Mutating a minibinder against a Nostoc tryptophan-rich protein

The surface this binder covered on the tryptophan-rich protein from Nostoc was made mostly of loops, with a little strand and helix. It offered tryptophan and histidine rings to pack against, backbone groups for hydrogen bonds, and positively charged lysine and arginine side chains. Every structure and binding outcome described here was computed, not measured.

Target sequence: MTKKQKFPYLLGSKWTAQKKVDGWRHFQVVNRKNQGKWVYAEMVAACDPKVRFWINAKLLQDNSQWQAGWQTLQQIDELQQS

Starting binder, 77 residues: MSELEKQLFEIIKEDFPNVSDSTIEGLAKAIANAESLEEVIVFLEDAVEDDPEARKRVYSLAKELYKIVKKHYKLNQ

The two are predicted to dock like this:
């Protein structure tokens, strides 16, 4: 175990999508909001600020969809070969 | 675009002729602020994941671009 992170560091966190989202894999959280009991994160593509969307931050905990940090294609491929 | 970003743009466009100017502009802006060689690699791979010929050039291009970025900030400190 290399890190003991929870969502206290959600703003500014960097993420890699296991499957492309709108053509991109690498996103950063630029905003957060609470709506009821849920926390939402605004994701923005690192290389295209026009690609942005809100997700329930709970989804970032699902390692089949998101990995923490910006990872290379080789790293993504190695994870998917589990 | 800054002078740095314009320089990066032209280099990327030469190596990635099938990538749109809008995408190359986004790459140049992201790369100008990259904190490591690995981030430059990640940005280039994101743009050309589905282009096998461009992918072959990612690592060499990333090294060239990041060298320029580091030199720029060292000289402007």
């Amino acid at each position: 175990m290399t890190k003991k992170q929870k969502f206290p560091y959600l703003l500014g966190s960097k993420w890699t999508a296991q499957k492309k989202v709108d053509g991109w894999r690498h996103f950063q959280v630029v905003n957060r909001k609470n709506q009821g009991k849920w926390v939402y994160a605004e994701m923005v593509a690192a290389c295209d600020p026009k690609v942005r969307f809100w997700i329930n931050a709970k989804l970032l905990q699902d390692n089949s969809q998101w990995q923490a940090g910006w990872q290379t294609l080789q790293q993504i491929d190695e994870l998917q070969q589990s | 675009m800054s002078e740095l970003e314009k320089q990066l743009f032209e280099i990327i466009k030469e190596d990635f002729p099938n990538v749109s100017d809008s995408t190359i502009e986004g790459l140049a802006k992201a790369i100008a602020n990259a904190e490591s060689l690995e981030e430059v690699i990640v940005f280039l791979e994101d743009a050309v994941e589905d282009d096998p010929e461009a992918r072959k050039r990612v690592y060499s291009l990333a090294k060239e671009l990041y060298k320029i970025v580091k030199k720029h900030y060292k000289l402007n400190q």

The binder's third helix made most of the starting contacts. Each trial mutated the best design so far, called the reference, and was compared with it.

Trial 1. N33L/E38K/V42A changed the binder's second and third helices. Asn33 had no steady contact, Glu38 lay against target Thr72 and hydrogen-bonded to Gln75, and Val42 touched target His26, Trp70, Gln71 and Thr72. The variant was predicted to bind better and became the reference. Leu33 stayed clear of the target, Lys38 only grazed Thr72 and Gln75, and Ala42 kept His26 and Thr72. Binder Thr23 now reached target Trp24, although binder Asp50 lost its salt bridge to target Lys20. The smaller alanine may have let the helix settle differently, but no mutation could be credited alone.

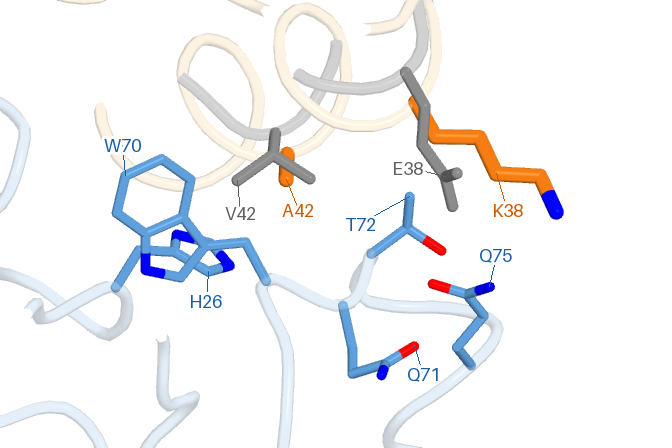
V42A and E38K near target His26, Trp70, Thr72 and Gln75, with old side chains gray, new ones orange and target residues blue. Throughout, dashed lines are the polar contacts of just the one model drawn; the text follows the consensus of the predictions, so the two can differ.

Trial 2. E39Y/A42S/D46W altered the third helix. Glu39 had paired with target Lys14 and touched Trp70, Ala42 had met target His26 and Thr72, and Asp46 had rested on target Trp24 while hydrogen-bonding to Arg25 and His26. The result was far inferior by the score. It could not be placed reliably on the target, so its contacts were unknown. Replacing acids near positive charges with bulky rings was a plausible cause.

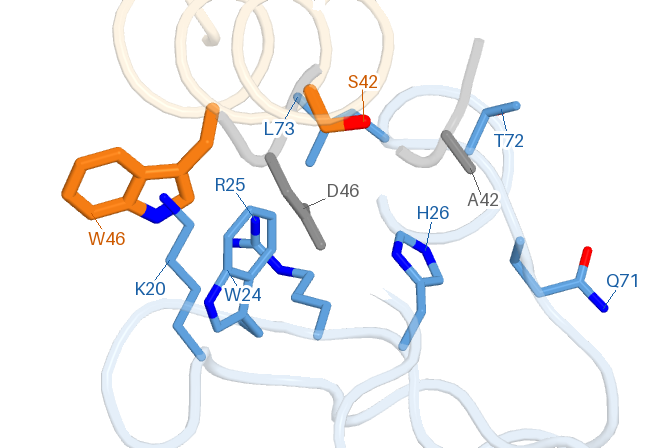
D46W and A42S, laid onto the reference pose, near target Trp24, Arg25 and His26.

Trial 3. G26W/A42H/E45W introduced rings at three binder positions. Gly26, in the second helix, had grazed target Cys47, Ala42 had touched target His26 and Thr72, and Glu45 had packed against target Leu73 and hydrogen-bonded to its backbone. Predicted binding was much worse. No dependable pose emerged, perhaps because the larger side chains crowded the interface.

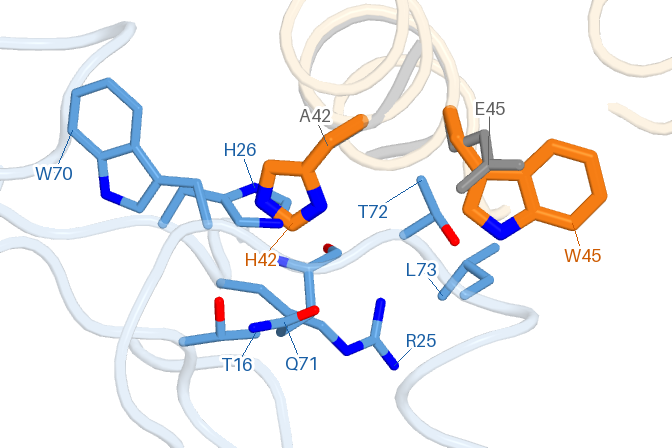
A42H and E45W, laid onto the reference pose, near target His26, Trp70 and Leu73.

Trial 4. F43I replaced a third-helix phenylalanine that touched target His26, Ala46, Cys47 and Trp70. This design was expected to be a stronger binder and was carried forward as the reference. Ile43 kept only His26 and Trp70, while binder Leu27 gained packing against target Cys47, and binder Ala42 traded target Thr72 for Trp70. A more compact hydrophobic side chain probably let its neighbours fit more closely.

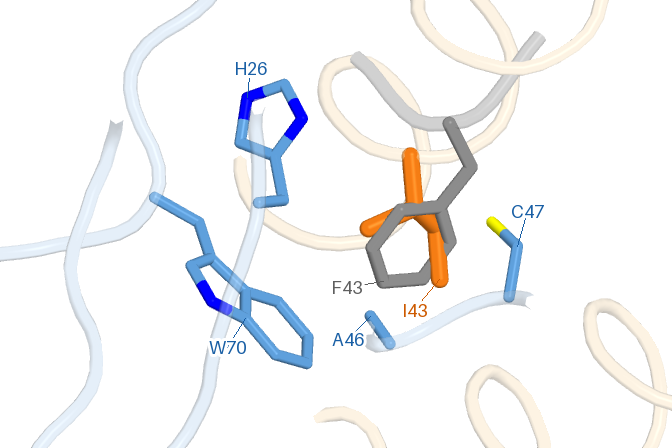
F43I beside target His26, Ala46, Cys47 and Trp70.

Trial 5. K38D reversed the charge of binder Lys38, which in the new reference packed against and hydrogen-bonded to target Gln71. By the score, the variant was far inferior. Asp38 instead touched target Thr72 and bonded to Gln75, as the original glutamate had. Binder Glu35 and Asp50 lost their salt bridges, and binder Thr23 left target Trp24. The short acid may have drawn the binder into a less favorable position.

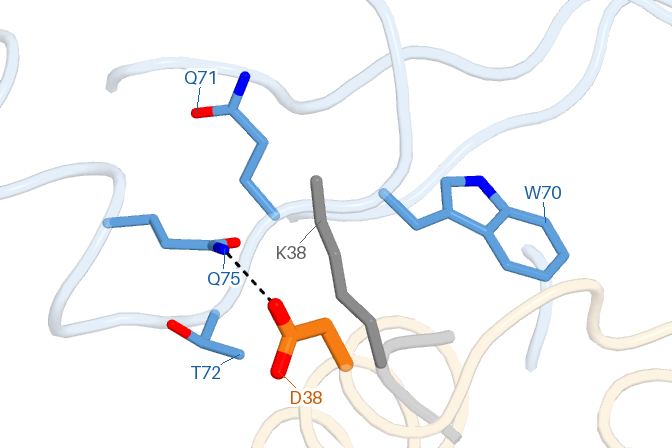
K38D beside target Gln71, Thr72 and Gln75.

Trial 6. E10V/K38D/Q77N combined the replacement of Lys38, the partner of target Gln71, with mutations in the binder's first helix and tail, where neither old residue had a steady contact. It was predicted to bind worse. Asp38 again turned to target Thr72 and Gln75, and binder Thr23 lost target Trp24. The salt bridges survived, which may explain the milder drop than with K38D alone.

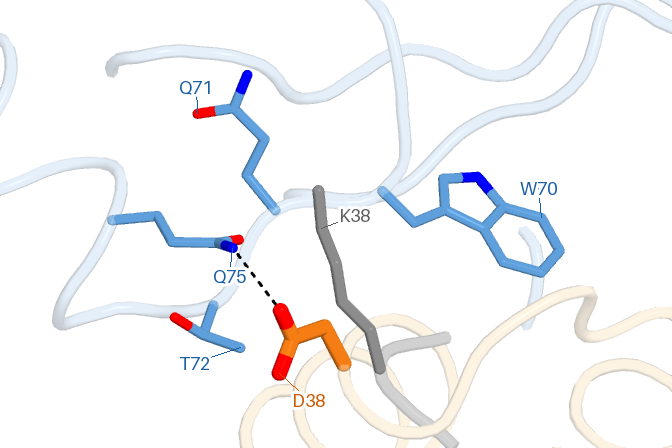
K38D with target Trp70, Gln71, Thr72 and Gln75.

Trial 7. L65V shortened a leucine in the binder's fourth helix that had no steady contact with the target. Predicted binding was about the same, and the reference was kept. Val65 made no contact either, and the fold apparently tolerated the smaller side chain.

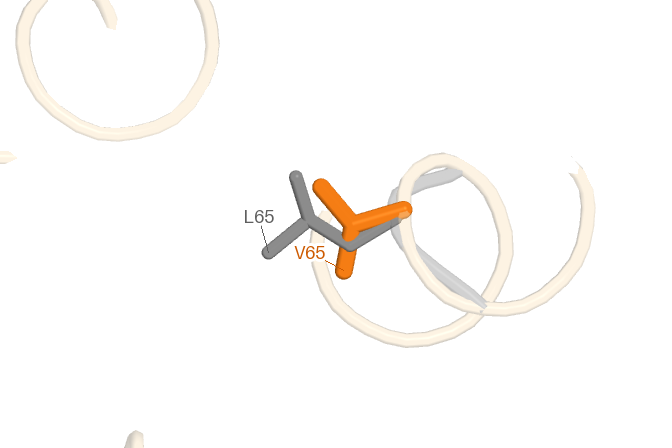
L65V, with no target residue close enough to draw.

Trial 8. V19L/I31A/K38D changed Val19 in a binder loop and Ile31 in the second helix, both off the interface, along with Lys38, which bonded to target Gln71. A weaker binder was predicted. Asp38 took up target Thr72 and Gln75, while binder Thr23, Glu49 and Asp50 lost contacts with target Trp24, Leu73 and Lys20, respectively. The resemblance to K38D alone suggested that the aspartate contributed.

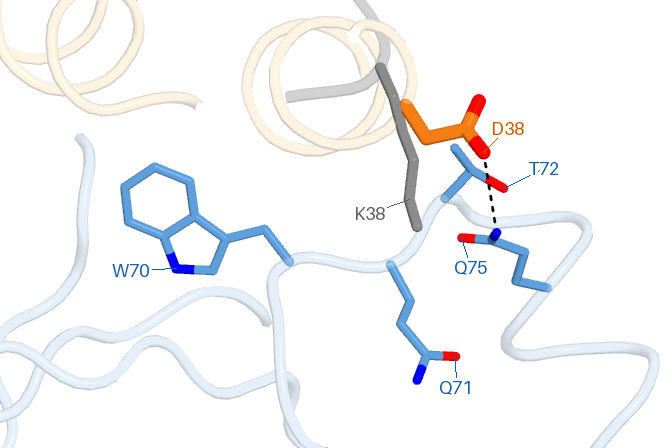
K38D near target Trp70, Gln71, Thr72 and Gln75.

Trial 9. A30G/E35N/E64K altered second-helix Ala30, which brushed target Ala46, loop residue Glu35, which formed a salt bridge with target Lys14, and fourth-helix Glu64, which had no steady contact. The variant was inferior by the score. Gly30 made a backbone-to-backbone hydrogen bond with target Ala46, but Asn35 hardly reached Lys14, and binder Thr23 and Leu27 lost their packing. The new bond seemingly did not make up for these losses.

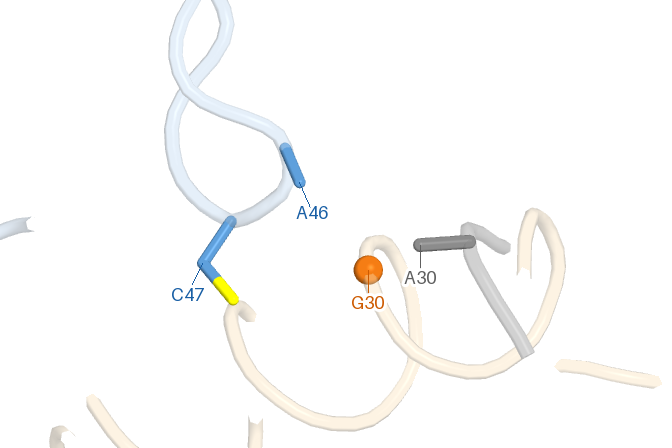
A30G beside target Ala46 and Cys47.

Trial 10. A30G alone removed the methyl group of the binder alanine that lightly touched target Ala46. The design was expected to be a weaker binder. Gly30 made the same faint contact, so the contacts did not explain the result. Glycine makes a backbone more flexible and may have loosened the second helix.

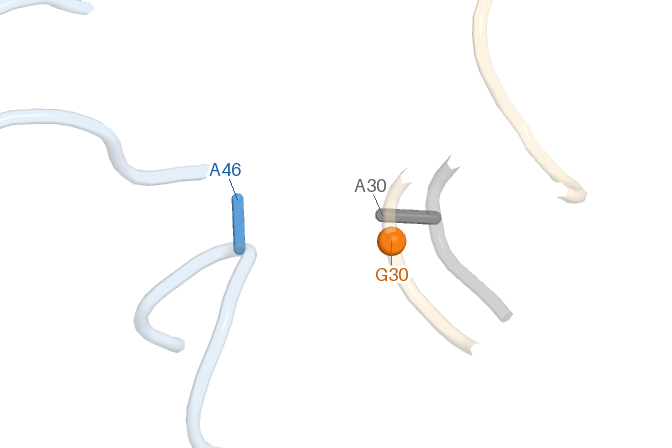
A30G beside target Ala46.

Trial 11. A30G/S60G/V69I joined that mutation near target Ala46 to two in the binder's fourth helix, where Ser60 and Val69 lay off the interface. Binding was predicted to be worse. Gly30 only skimmed target Ala46, Cys47 and Trp70, while binder Ile43 lost target His26 and binder Asp50 lost its salt bridge. Glycines in two helices could have made the scaffold less firm.

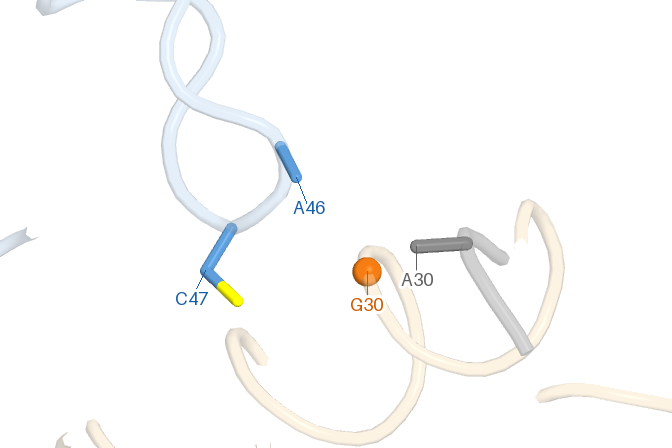
A30G with target Ala46 and Cys47.

Trial 12. Q7R/F16L/A30G mutated first-helix Gln7 and loop residue Phe16, neither in steady contact with the target, plus Ala30, which brushed target Ala46. This combination was inferior to the reference by the score. Gly30 grazed target Trp70 and binder Ile43 gained target Ala46, but binder Thr23 lost its packing and Glu35 its salt bridge. The outcome was consistent with the cost of A30G alone.

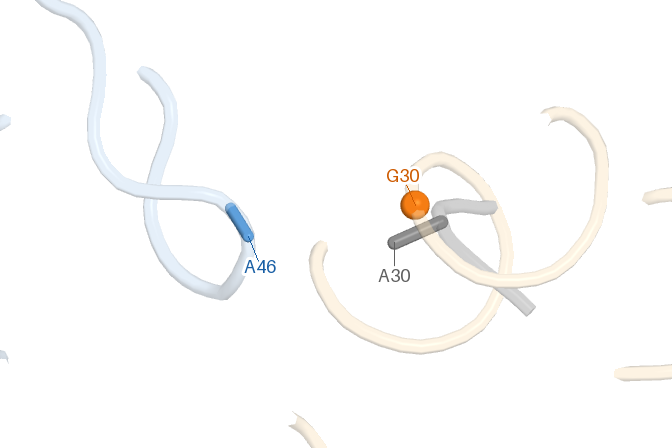
A30G near target Ala46.

Trial 13. T23S/K38R/I41V made three conservative swaps. Second-helix Thr23 had rested on target Trp24, Lys38 had bonded to target Gln71, and third-helix Ile41 had just reached target Thr72. The variant was expected to be a much weaker binder. Ser23 left Trp24, Arg38 moved to target Thr72 and Gln75 without a hydrogen bond, and Val41 packed against Thr72. Binder Asp46 also lost its bond to the backbone of target His26. Threonine's methyl group or lysine's particular shape may have mattered, but their effects could not be separated.

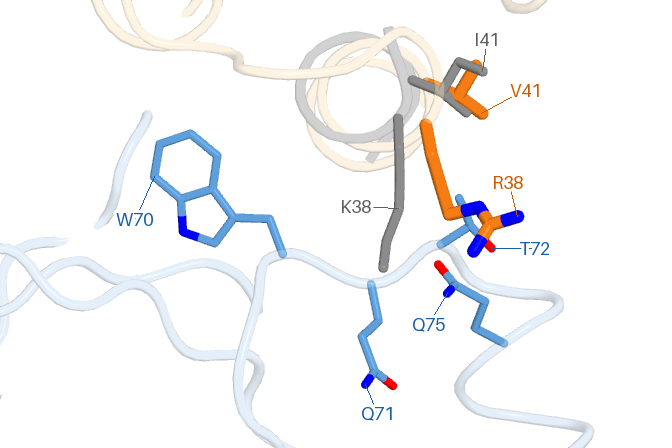
K38R and I41V beside target Gln71, Thr72 and Gln75.

Trial 14. E45Y replaced the third-helix glutamate that lay against target Leu73 and hydrogen-bonded to its backbone. It was predicted to bind far worse. Tyr45 touched target Thr72 instead, and binder Glu49 and Asp50 lost contacts with target Leu73 and Lys20, respectively. A carboxylate readily accepts a hydrogen bond from a backbone amide, and the rigid ring probably could not reproduce that geometry.

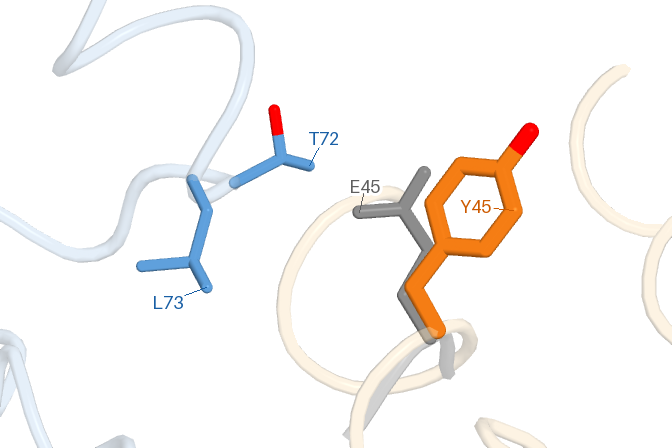
E45Y beside target Thr72 and Leu73.

Trial 15. D46Q/A47G/E64K changed binder Asp46, which had nestled against target Trp24, Arg25 and His26, bonding to the backbone of the latter two and to the histidine side chain. Binder Ala47 had grazed Trp24, and Glu64 had no steady contact. The design came out far inferior by the score. Gln46 kept the packing but hydrogen-bonded only to the Arg25 backbone, Gly47 made no steady contact, and binder Ala42 and Ile43 both lost target His26. The longer, neutral glutamine likely fitted this site poorly, though it was not tested alone.

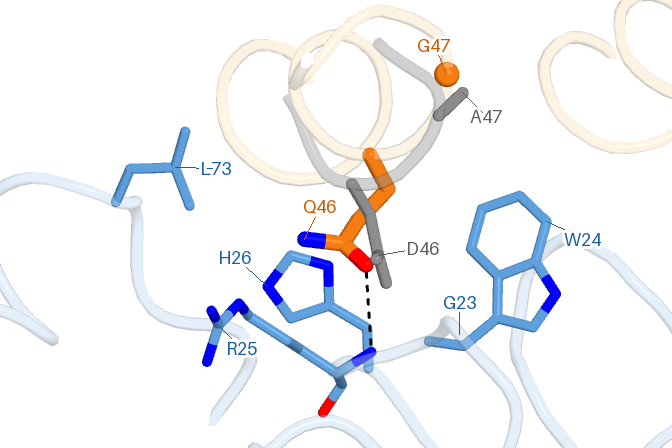
D46Q and A47G beside target Trp24, Arg25 and His26.

Trial 16. Y73R replaced a tyrosine in the binder's fourth helix that lay off the interface. The score was essentially unchanged, and the reference stayed. Arg73 made no steady target contact either, which probably explained the indifference.

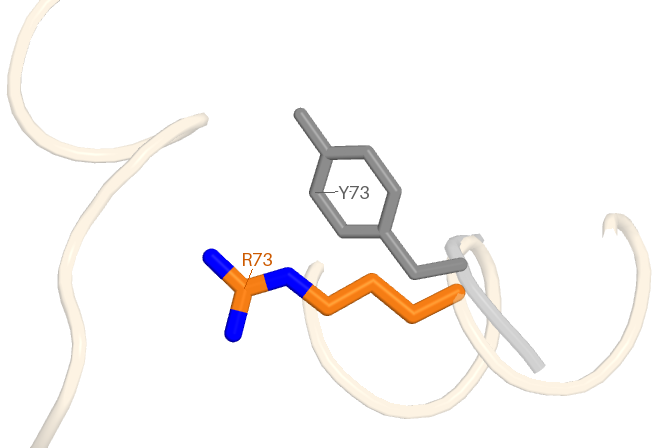
Y73R, with no target residue near enough to show.

Trial 17. A47G alone trimmed the third-helix alanine that lightly touched target Trp24. The variant was predicted to bind about as well as the reference and was not adopted. Gly47 still grazed Trp24, and binder Glu45 and Glu49 gained packing while Thr23 and Ile43 lost some. This tolerance pointed to D46Q as the likelier cause of the drop in trial 15.

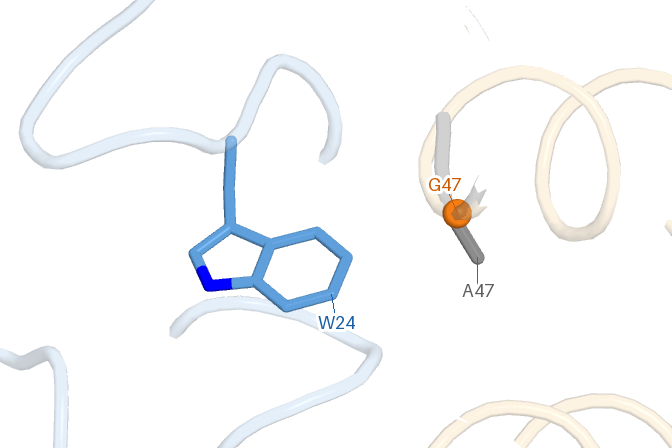
A47G beside target Trp24.

The best design overall came from trial 4. It carried N33L/E38K/V42A/F43I, had a confidently predicted interface, and was far superior to the starting binder by the score.

Final sequence: MSELEKQLFEIIKEDFPNVSDSTIEGLAKAIALAESLKEVIAILEDAVEDDPEARKRVYSLAKELYKIVKKHYKLNQ

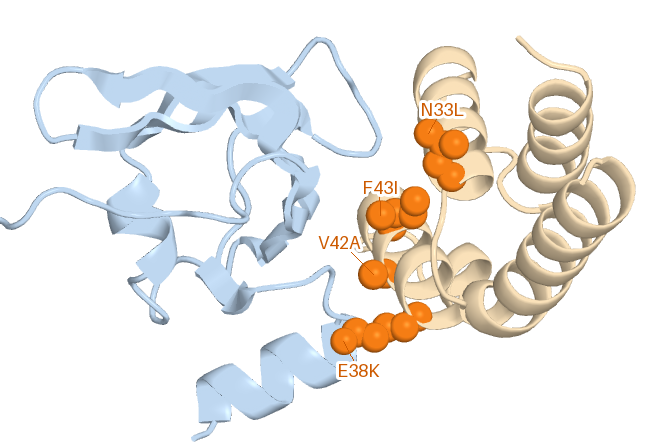
The whole final complex, with the target pale blue, the binder pale orange and side chains that differ from the start as orange spheres.

For this target, the predictions favored a helix with compact hydrophobic side chains, Ala42 and Ile43, against target His26 and Trp70. Next to them they favored acids that hydrogen-bonded to the target's backbone: Asp46 at Arg25 and His26, and Glu45 at Leu73. Further acids met the target's positive charges, with binder Glu35 and Glu39 at Lys14, Glu49 at Lys20 and Arg25, and Asp50 at Lys20. Binder Lys38 reached target Gln71, while Thr23 and Leu27 on the second helix covered target Trp24 and Cys47.

Single mutations in the binder argued against aspartate at 38, tyrosine at 45 and glycine at 30, and for isoleucine over phenylalanine at 43. Combined mutations suggested, less firmly, keeping Asp46 and avoiding large rings along the contact face. Overall, the predictions favored a compact hydrophobic centre ringed by well-placed polar and acidic side chains.